Q: A glutamate stands out among leucines and phenylalanines on a helical face of the target, a DUF4116 domain-containing protein from Mycoplasmopsis cynos.

The target sequence is: MNKEFVKELIMLNIDVIKFVDKTLKSDQEFLGELALYDYSILKYMDESLKNNVNFLDSMININALSIRYFSEELKNNLNIMIKAINKNGLNF

The starting minibinder is: SQAEKEATLMAGLTEVYRILKLIQGGRLDEAERRLKGAEAEAEKIEDPDIKKFIKKSNHLLAKKLAAARIAQNQ

Structure prediction before any mutation:
């Protein structure tokens, strides 16, 4: 399915993403472009991206609420890292 | 069958895209005529989930068309 065709339809009706193939749902550039328009598109990202810390960082920069769509495992790891930083006297 | 459902969905989405491009291009009377036809065709869809989805897409097109007509009068 043509990326331009699909992108335009998703911007009209976000539910179109439900019928998009797995390849596009795991395409970080494609999802990033859509997330600039509406970050809630990340609800439908492929499972392969839900544990990707680099993608999470990029999406948080667009909208901090993006974190809600990522895995609990990744969120727990971030919490552990924040606690380790605080224990060592860093204020972040 | 699954193939028939996919063909119905693709046909509906292809028409939605065509109407969207007409609206974006300012061809609002043609977009309206095609949208009315698309609404009639959507009522013929047997699969209730596909029907509901295509009808939602047509409704969103109608909203874009109305907004485009207002902007054209600016």
């Amino acid at each position: 399915m043509n990326k331009e065709f699909v992108k335009e339809l998703i911007m009209l009706n976000i539910d179109v993403i439900k019928f998009v193939d797995k390849t596009l749902k795991s395409d970080q550039e494609f999802l990033g472009e859509l997330a600039l328009y509406d970050y809630s598109i990340l609800k439908y990202m492929d499972e392969s991206l839900k544990n990707n810390v680099n993608f999470l960082d990029s999406m948080i920069n667009i909208n901090a609420l993006s974190i809600r769509y990522f895995s609990e495992e990744l969120k727990n790891n971030l919490n552990i890292m924040i606690k380790a930083i605080n224990k060592n006297g860093l204020n972040f | 069958s699954q193939a028939e459902k996919e063909a119905t969905l693709m046909a509906g989405l292809t028409e939605v895209y065509r109407i969207l491009k007409l609206i974006q291009g300012g061809r609002l009377d043609e977009a309206e005529r095609r949208l009315k036809g698309a609404e009639a065709e959507a009522e013929k869809i047997e699969d209730p989930d596909i029907k509901k989805f295509i009808k939602k897409s047509n409704h969103l097109l109608a909203k874009k068309l109305a907004a485009a007509r207002i902007a054209q009068n600016q």

How do they meet?

A: The binder's first helix faces that glutamate, Glu8, along with target Met1, Phe5, Leu9 and Phe19. Its third helix covers target Leu12, Asn13, Asp15, Val16 and Phe19. All structures and binding changes here are computed predictions, not measurements.

Q: In which direction does mutating binder Val16 to Leu and Tyr17 to Asp push binding?

A: Downward, in the prediction. Tyr17 lies across target Phe5, Glu8 and Leu9, whereas Asp17 meets only Met1 in an altered pose. Leu16 keeps target Leu9 and adds Phe5. A small acid is probably a poor substitute for a ring on this largely oily patch.

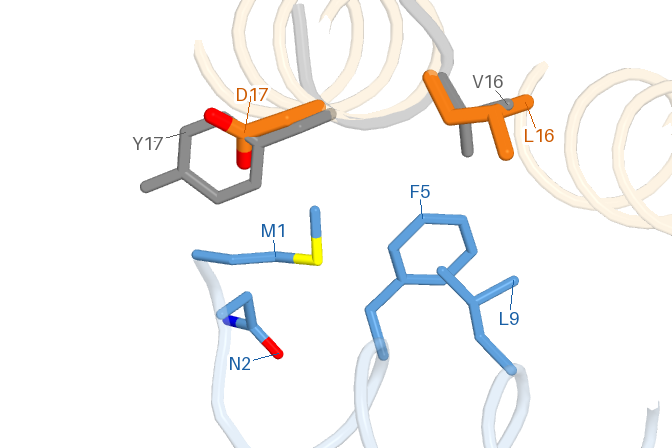
Tyr17 to Asp and Val16 to Leu near target Met1, Phe5 and Leu9, with old side chains gray (overlaid on the new pose), new ones orange and target residues blue. These views use one predicted model apiece and draw its polar contacts as dashes; the discussion ignores those that don't recur across predictions.

Q: Does the variant with Val16 to Phe and Leu60 to Phe bind less well than the running best?

A: Yes, it is predicted to bind far less well, with no reliable placement. In the running best, binder Val16 touches target Leu9, and Leu60 rests on target Leu12 and Asn13. Either ring may be too bulky.

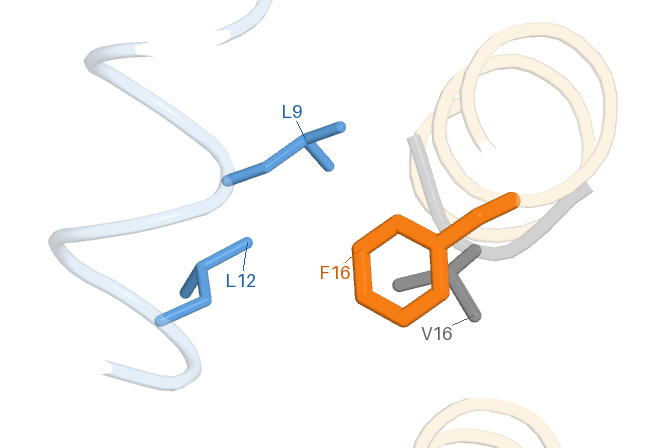
Val16 to Phe beside target Leu9 and Leu12.

Q: Would Lys21 to Phe, Gln24 to Asp and Leu61 to Ser hurt the binder's grip?

A: Yes, predicted binding weakens sharply, and the pose becomes uncertain. The mutations remove Lys21's salt bridge and Gln24's hydrogen-bond donor, both serving target Glu8, plus Leu61's nonpolar cover for target Leu12. Their shares of the loss cannot be separated.

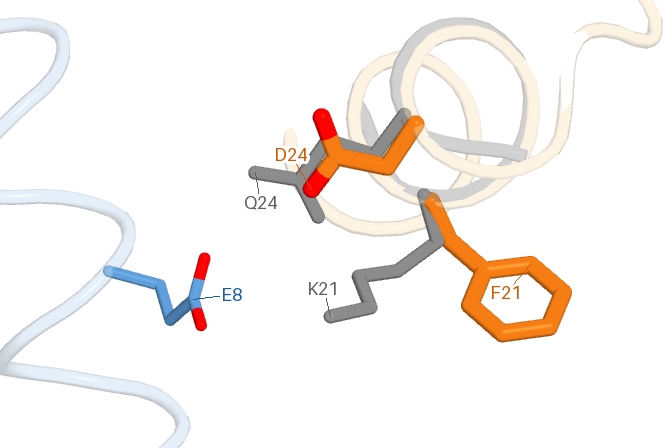
Lys21 to Phe and Gln24 to Asp near target Glu8, overlaid on the earlier pose.

Q: Is the variant with binder Leu9 to Arg and Tyr17 to Phe likely to gain or lose affinity?

A: Likely neither; predicted affinity holds, and the starting design stays the running best. Arg9 still touches target Phe19, perhaps through its hydrocarbon stem. Phe17 keeps the contacts with target Phe5, Glu8 and Leu9, suggesting that the hydroxyl is dispensable.

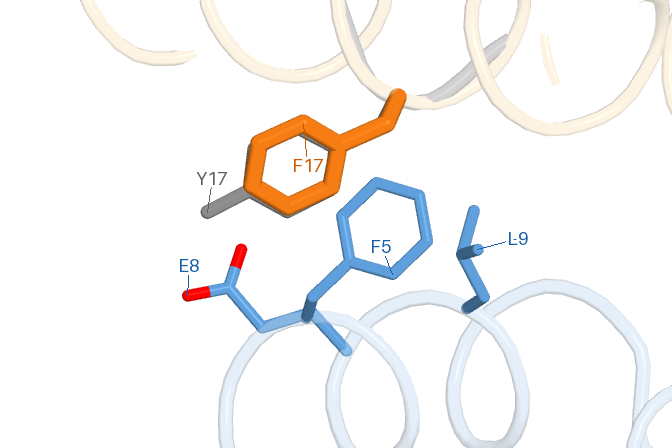
Tyr17 to Phe beside target Phe5, Glu8 and Leu9.

Q: Are binder Leu9 to Ile, Leu20 to Phe and Leu60 to Gln harmful or helpful to the complex?

A: Very harmful, by prediction, leaving no dependable pose. The original leucines meet target Phe19, Glu8 and the Leu12–Asn13 pair, respectively. Added bulk at 20 or polarity at 60 could be responsible.

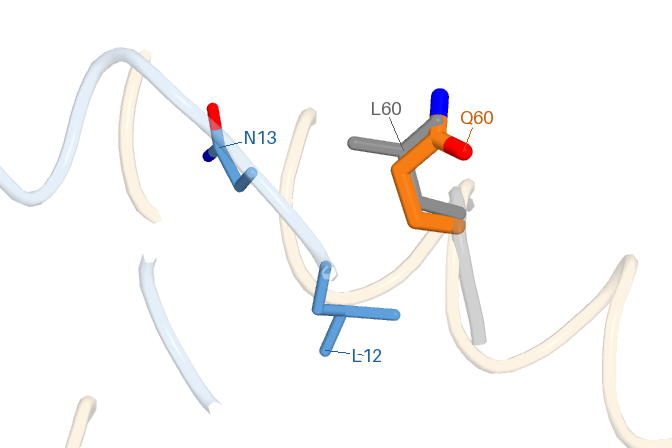
Leu60 to Gln beside target Leu12 and Asn13.

Q: Explain what binder Leu9 to Val and Met10 to Trp do to binding.

A: They enhance predicted binding, and this variant becomes the running best. Val9 keeps target Phe19. Met10 reaches only target Met1, while Trp10 spans Met1, Phe5 and Phe19, and binder Leu13 gains target Val16. The broad indole plausibly covers more nonpolar surface, though neither mutation is tested alone.

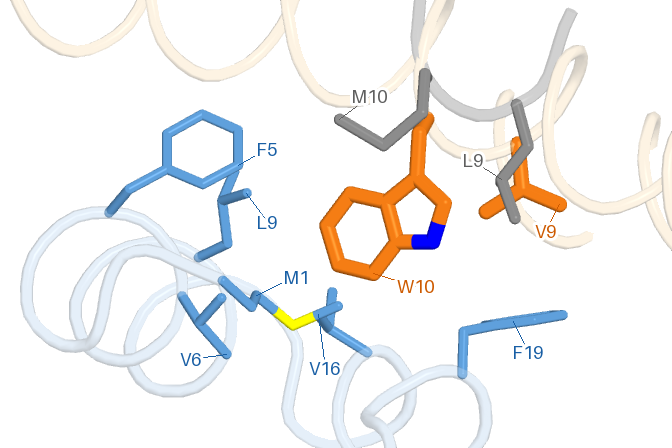
Met10 to Trp and Leu9 to Val among target Met1, Phe5, Val6, Leu9, Val16 and Phe19.

Q: Which way do Val9 to Leu, Arg18 to Ile and Leu60 to Asn push binding?

A: Steeply downward, the prediction says. Binder Leu9 retains target Phe19, and position 18 has no lasting contact either way. Asn60 still touches target Leu12 and hydrogen-bonds to its backbone, but loses Asn13, while binder Leu13 loses target Val16. The new bond probably cannot replace leucine's nonpolar fit.

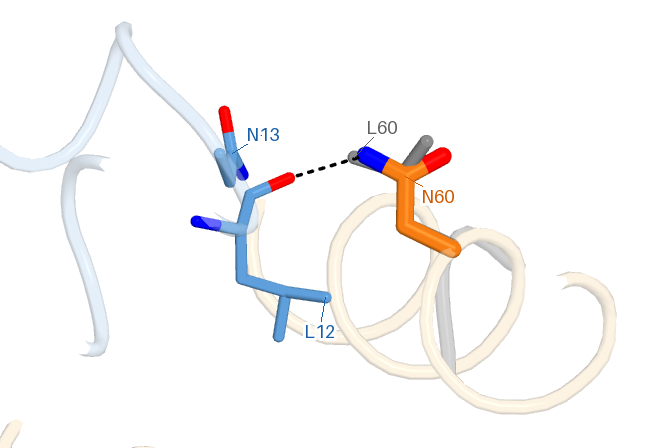
Leu60 to Asn beside target Leu12 and Asn13.

Q: Does the variant with Leu20 to Tyr and Ser57 to Ile bind less well than the running best?

A: Yes, far less well in the model, which cannot place it with confidence. Binder Leu20 only grazes target Glu8, but Ser57 hydrogen-bonds to target Asn13. Isoleucine cannot make that side-chain bond, and both replacements demand more room.

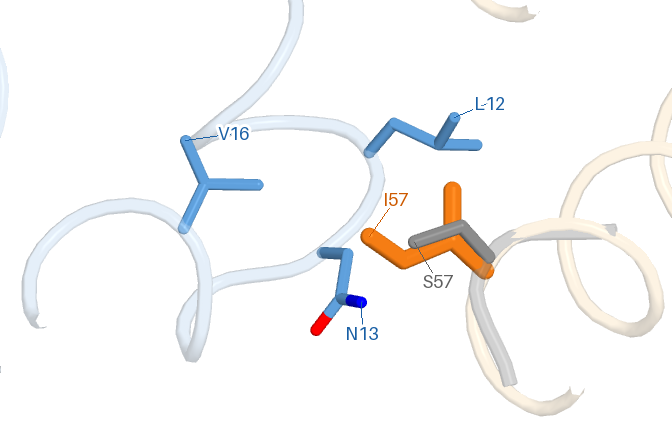
Ser57 to Ile near target Leu12, Asn13 and Val16, overlaid on the earlier pose.

Q: Would Val9 to Tyr, Tyr17 to His and Leu60 to Asp hurt the binder's grip?

A: Yes, binding is expected to weaken greatly, and no trustworthy pose emerges. The mutations enlarge the residue facing target Phe19, put a more polar ring by Phe5 and Leu9, and bring charge to Leu12. Any of these could disrupt the nonpolar contacts.

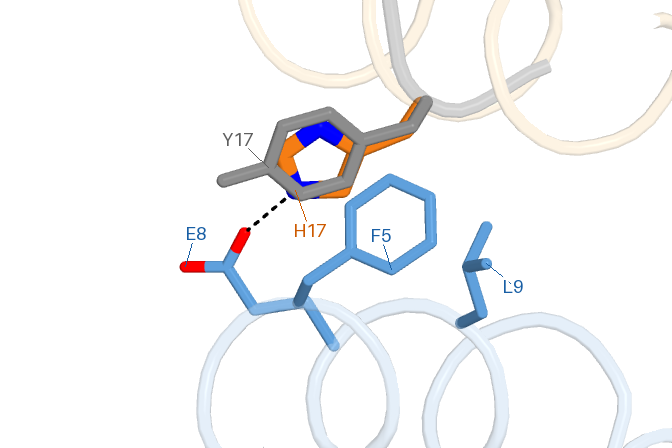
Tyr17 to His beside target Phe5, Glu8 and Leu9.

Q: Assess whether Lys21 to Tyr, Phe53 to His and Ser57 to Tyr are likely to gain or lose affinity.

A: Likely to lose a great deal, with the predicted pose unresolved. Lys21's charge pairing with target Glu8 goes, a large ring replaces the serine at target Asn13, and a polar ring replaces the phenylalanine over target Asp15, Val16 and Phe19. No single cause stands out.

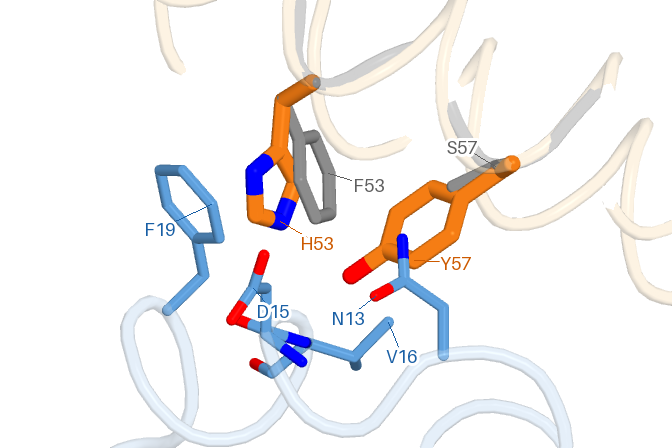
Phe53 to His and Ser57 to Tyr near target Asn13, Asp15, Val16 and Phe19, overlaid on the earlier pose.

Q: Are Val9 to Ile, Phe53 to Met and Lys64 to Ala harmful or helpful?

A: Roughly neutral in the prediction, so the running best stands. Ile9 keeps target Phe19, and Met53 keeps phenylalanine's partners while adding a backbone hydrogen bond to target Asn13. Binder Asp49 and Ile50 gain Phe19, and Lys56 settles against Asp15. These gains may offset Ala64 leaving target Leu12, Trp10 leaving Phe19 and Gln24 losing its bond to Glu8.

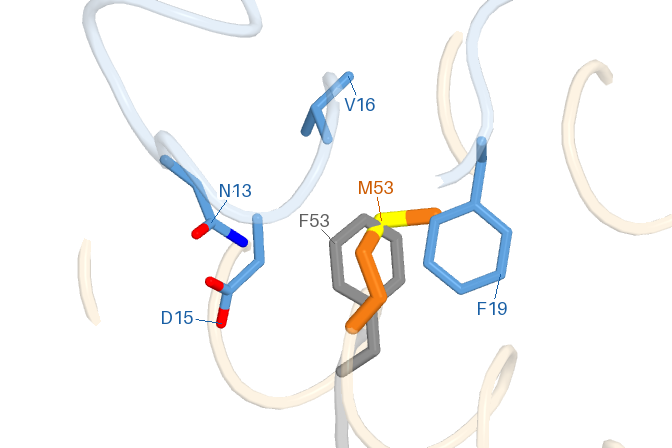
Phe53 to Met beside target Asn13, Asp15, Val16 and Phe19.

Q: Explain what Tyr17 to Asp and Phe53 to Ala do to binding.

A: They impair predicted binding. Asp17 touches target Phe5 and Leu9 but sits near Glu8, where like charges probably repel. Ala53 keeps target Phe19 and gains the backbone bond to Asn13, yet no longer reaches Asp15 or Val16. Binder Ile50 gains Phe19 and Lys56 leans on Asp15, while Trp10 loses Phe19.

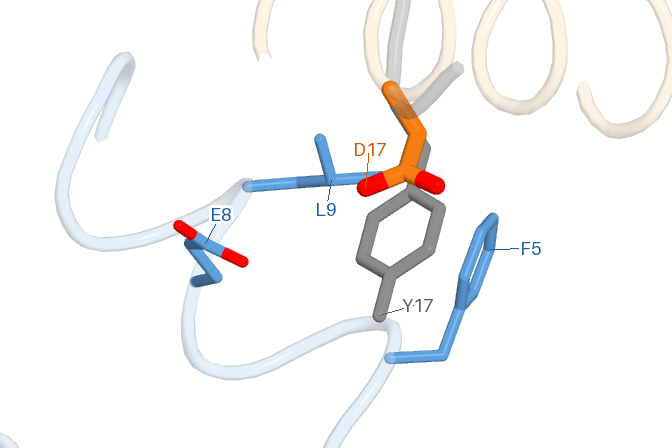
Tyr17 to Asp beside target Phe5, Glu8 and Leu9.

Q: In which direction do Val9 to Leu, Phe53 to Val and Asn58 to His push binding?

A: Upward, as modelled, and all three carry into the new running best. Binder Leu9 keeps target Phe19, and position 58 makes no stable contact before or after. Val53 retains target Asp15, Val16 and Phe19 and adds the backbone bond to Asn13, while Lys56 rests against Asp15. However, Trp10 loses target Phe19, Tyr17 loses target Leu9, and Gln24 loses its bond to Glu8. Compact valine may seat the helix better, but methionine makes the same contacts in a neutral variant, so contacts do not fully explain the gain.

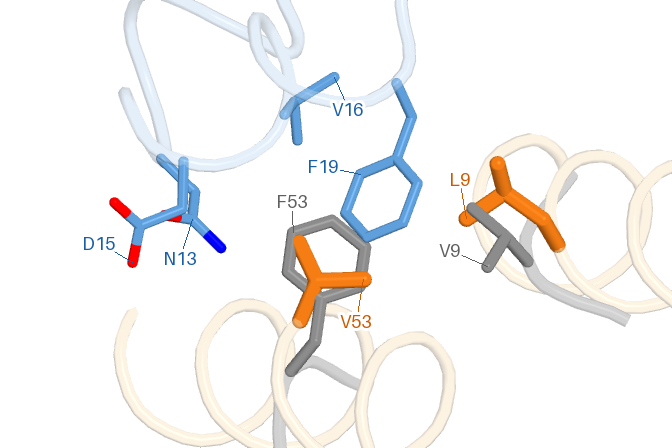
Phe53 to Val and Val9 to Leu near target Asn13, Asp15, Val16 and Phe19.

Q: Does the variant with Leu20 to Asn and Leu61 to Phe bind less well than the running best?

A: Yes, predicted binding is far weaker. Asn20 brushes target Glu8, as leucine does, and also Leu12, while Phe61 keeps target Leu12. Such similar contacts do not explain the drop; the leucines may help hold the binder's helices together.

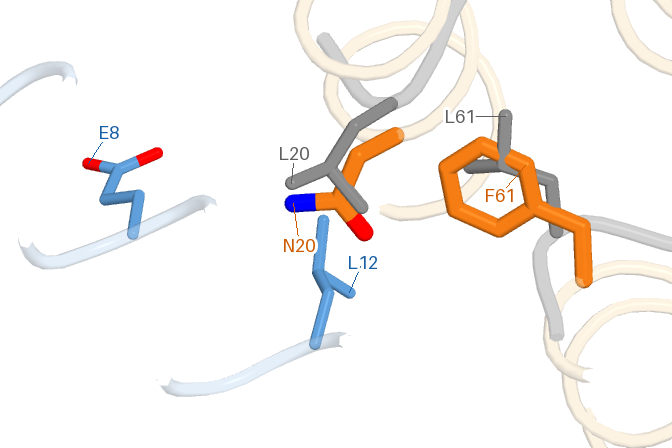
Leu61 to Phe and Leu20 to Asn near target Glu8 and Leu12.

Q: Would Ser57 to Leu and Leu60 to Asp hurt the binder's grip?

A: Yes, severely, according to the prediction. Leu57 trades serine's hydrogen bond for contact with target Leu12, Asn13 and Val16. Asp60 stays by Leu12 and hydrogen-bonds to Asn13. Yet binder Leu13 and Val53 both lose target Val16, and Val53 loses its backbone bond, suggesting that the larger residue at 57 props the surfaces apart.

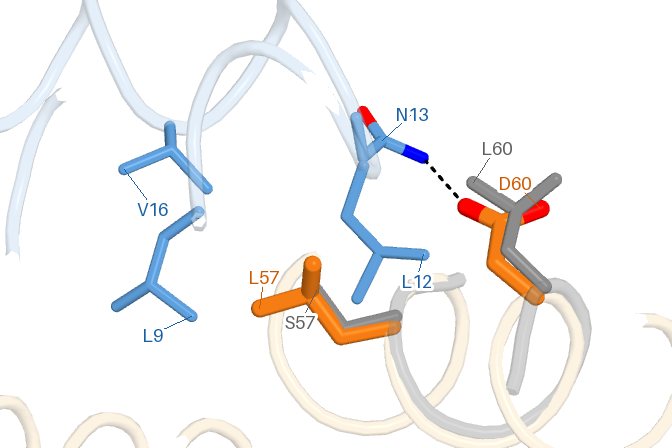
Ser57 to Leu and Leu60 to Asp among target Leu9, Leu12, Asn13 and Val16.

Q: Is the variant with Lys21 to His and Gln24 to Asn likely to gain or lose affinity?

A: Likely neither; computed affinity holds, and the running best is unchanged. His21 replaces the salt bridge to target Glu8 with a hydrogen bond, which apparently suffices. The shorter Asn24 gives up only a faint contact with Glu8.

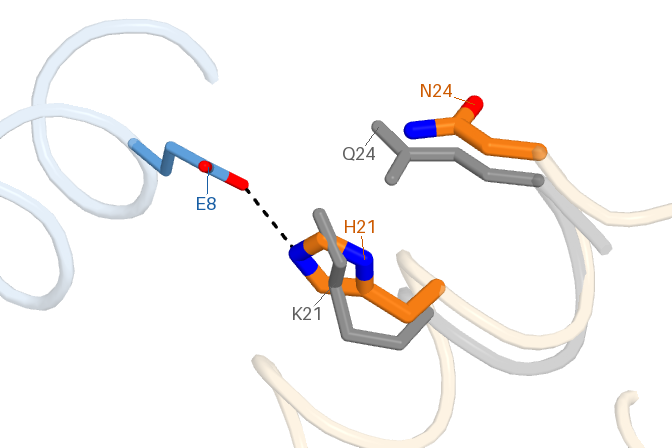
Lys21 to His and Gln24 to Asn near target Glu8.

Q: Are Gln24 to Glu and Ile50 to Thr harmful or helpful?

A: Neither; they are predicted to be roughly neutral and are not kept. Glu24 brings a like charge near target Glu8, and Thr50 drops isoleucine's glancing contact with target Phe19. Both positions seem peripheral enough to tolerate this.

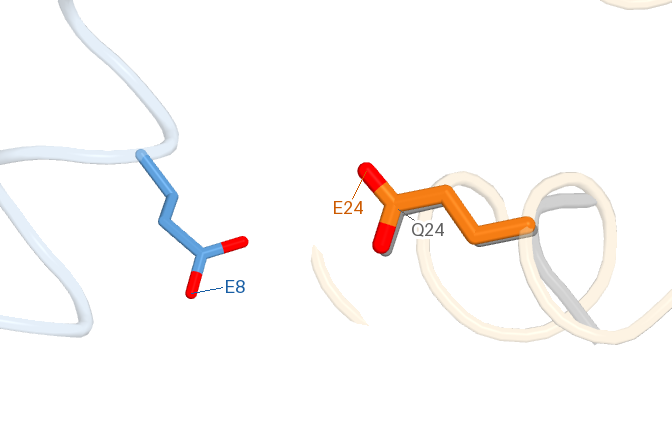
Gln24 to Glu near target Glu8.

Q: Which design is best overall?

A: The one carrying Met10 to Trp, Phe53 to Val and Asn58 to His, with binder Leu9 restored. It is predicted to bind far better than the start, with a confidently modelled interface.

Its sequence is: SQAEKEATLWAGLTEVYRILKLIQGGRLDEAERRLKGAEAEAEKIEDPDIKKVIKKSHHLLAKKLAAARIAQNQ

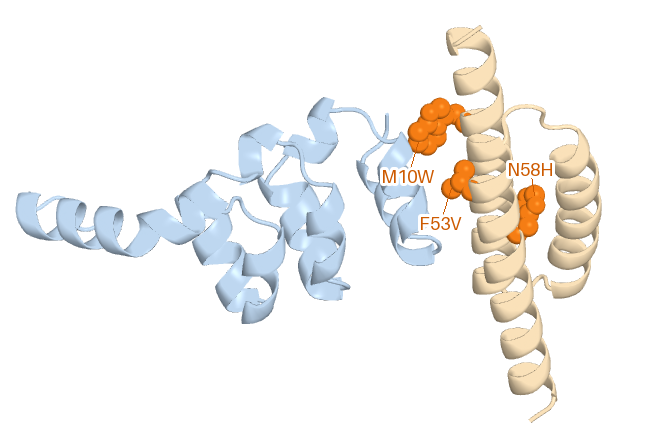
The final complex, with the target pale blue, the binder pale orange and side chains that differ from the start as orange spheres.

Q: What does this target want from a binder?

A: On the first helix, the predictions favor tryptophan at 10 over target Met1 and Phe5, tyrosine or phenylalanine at 17 by Phe5 and Glu8, and lysine or histidine at 21 to pair with Glu8. Binder Leu13 and Val16 supply nonpolar contact with target Val16 and Leu9, respectively, while position 9 accepts several side chains against Phe19.

On the third helix, they favor a modest nonpolar residue such as valine at 53, lysine at 56 for target Asp15, a small hydrogen-bonding serine at 57 for Asn13, and leucines at 60 and 61 around Leu12.

They disfavor aspartate at 17, bulk at 57, and replacing the leucines at 20, 60 or 61, even when a new hydrogen bond forms. Every variant combines mutations, so these preferences for single positions remain inferences.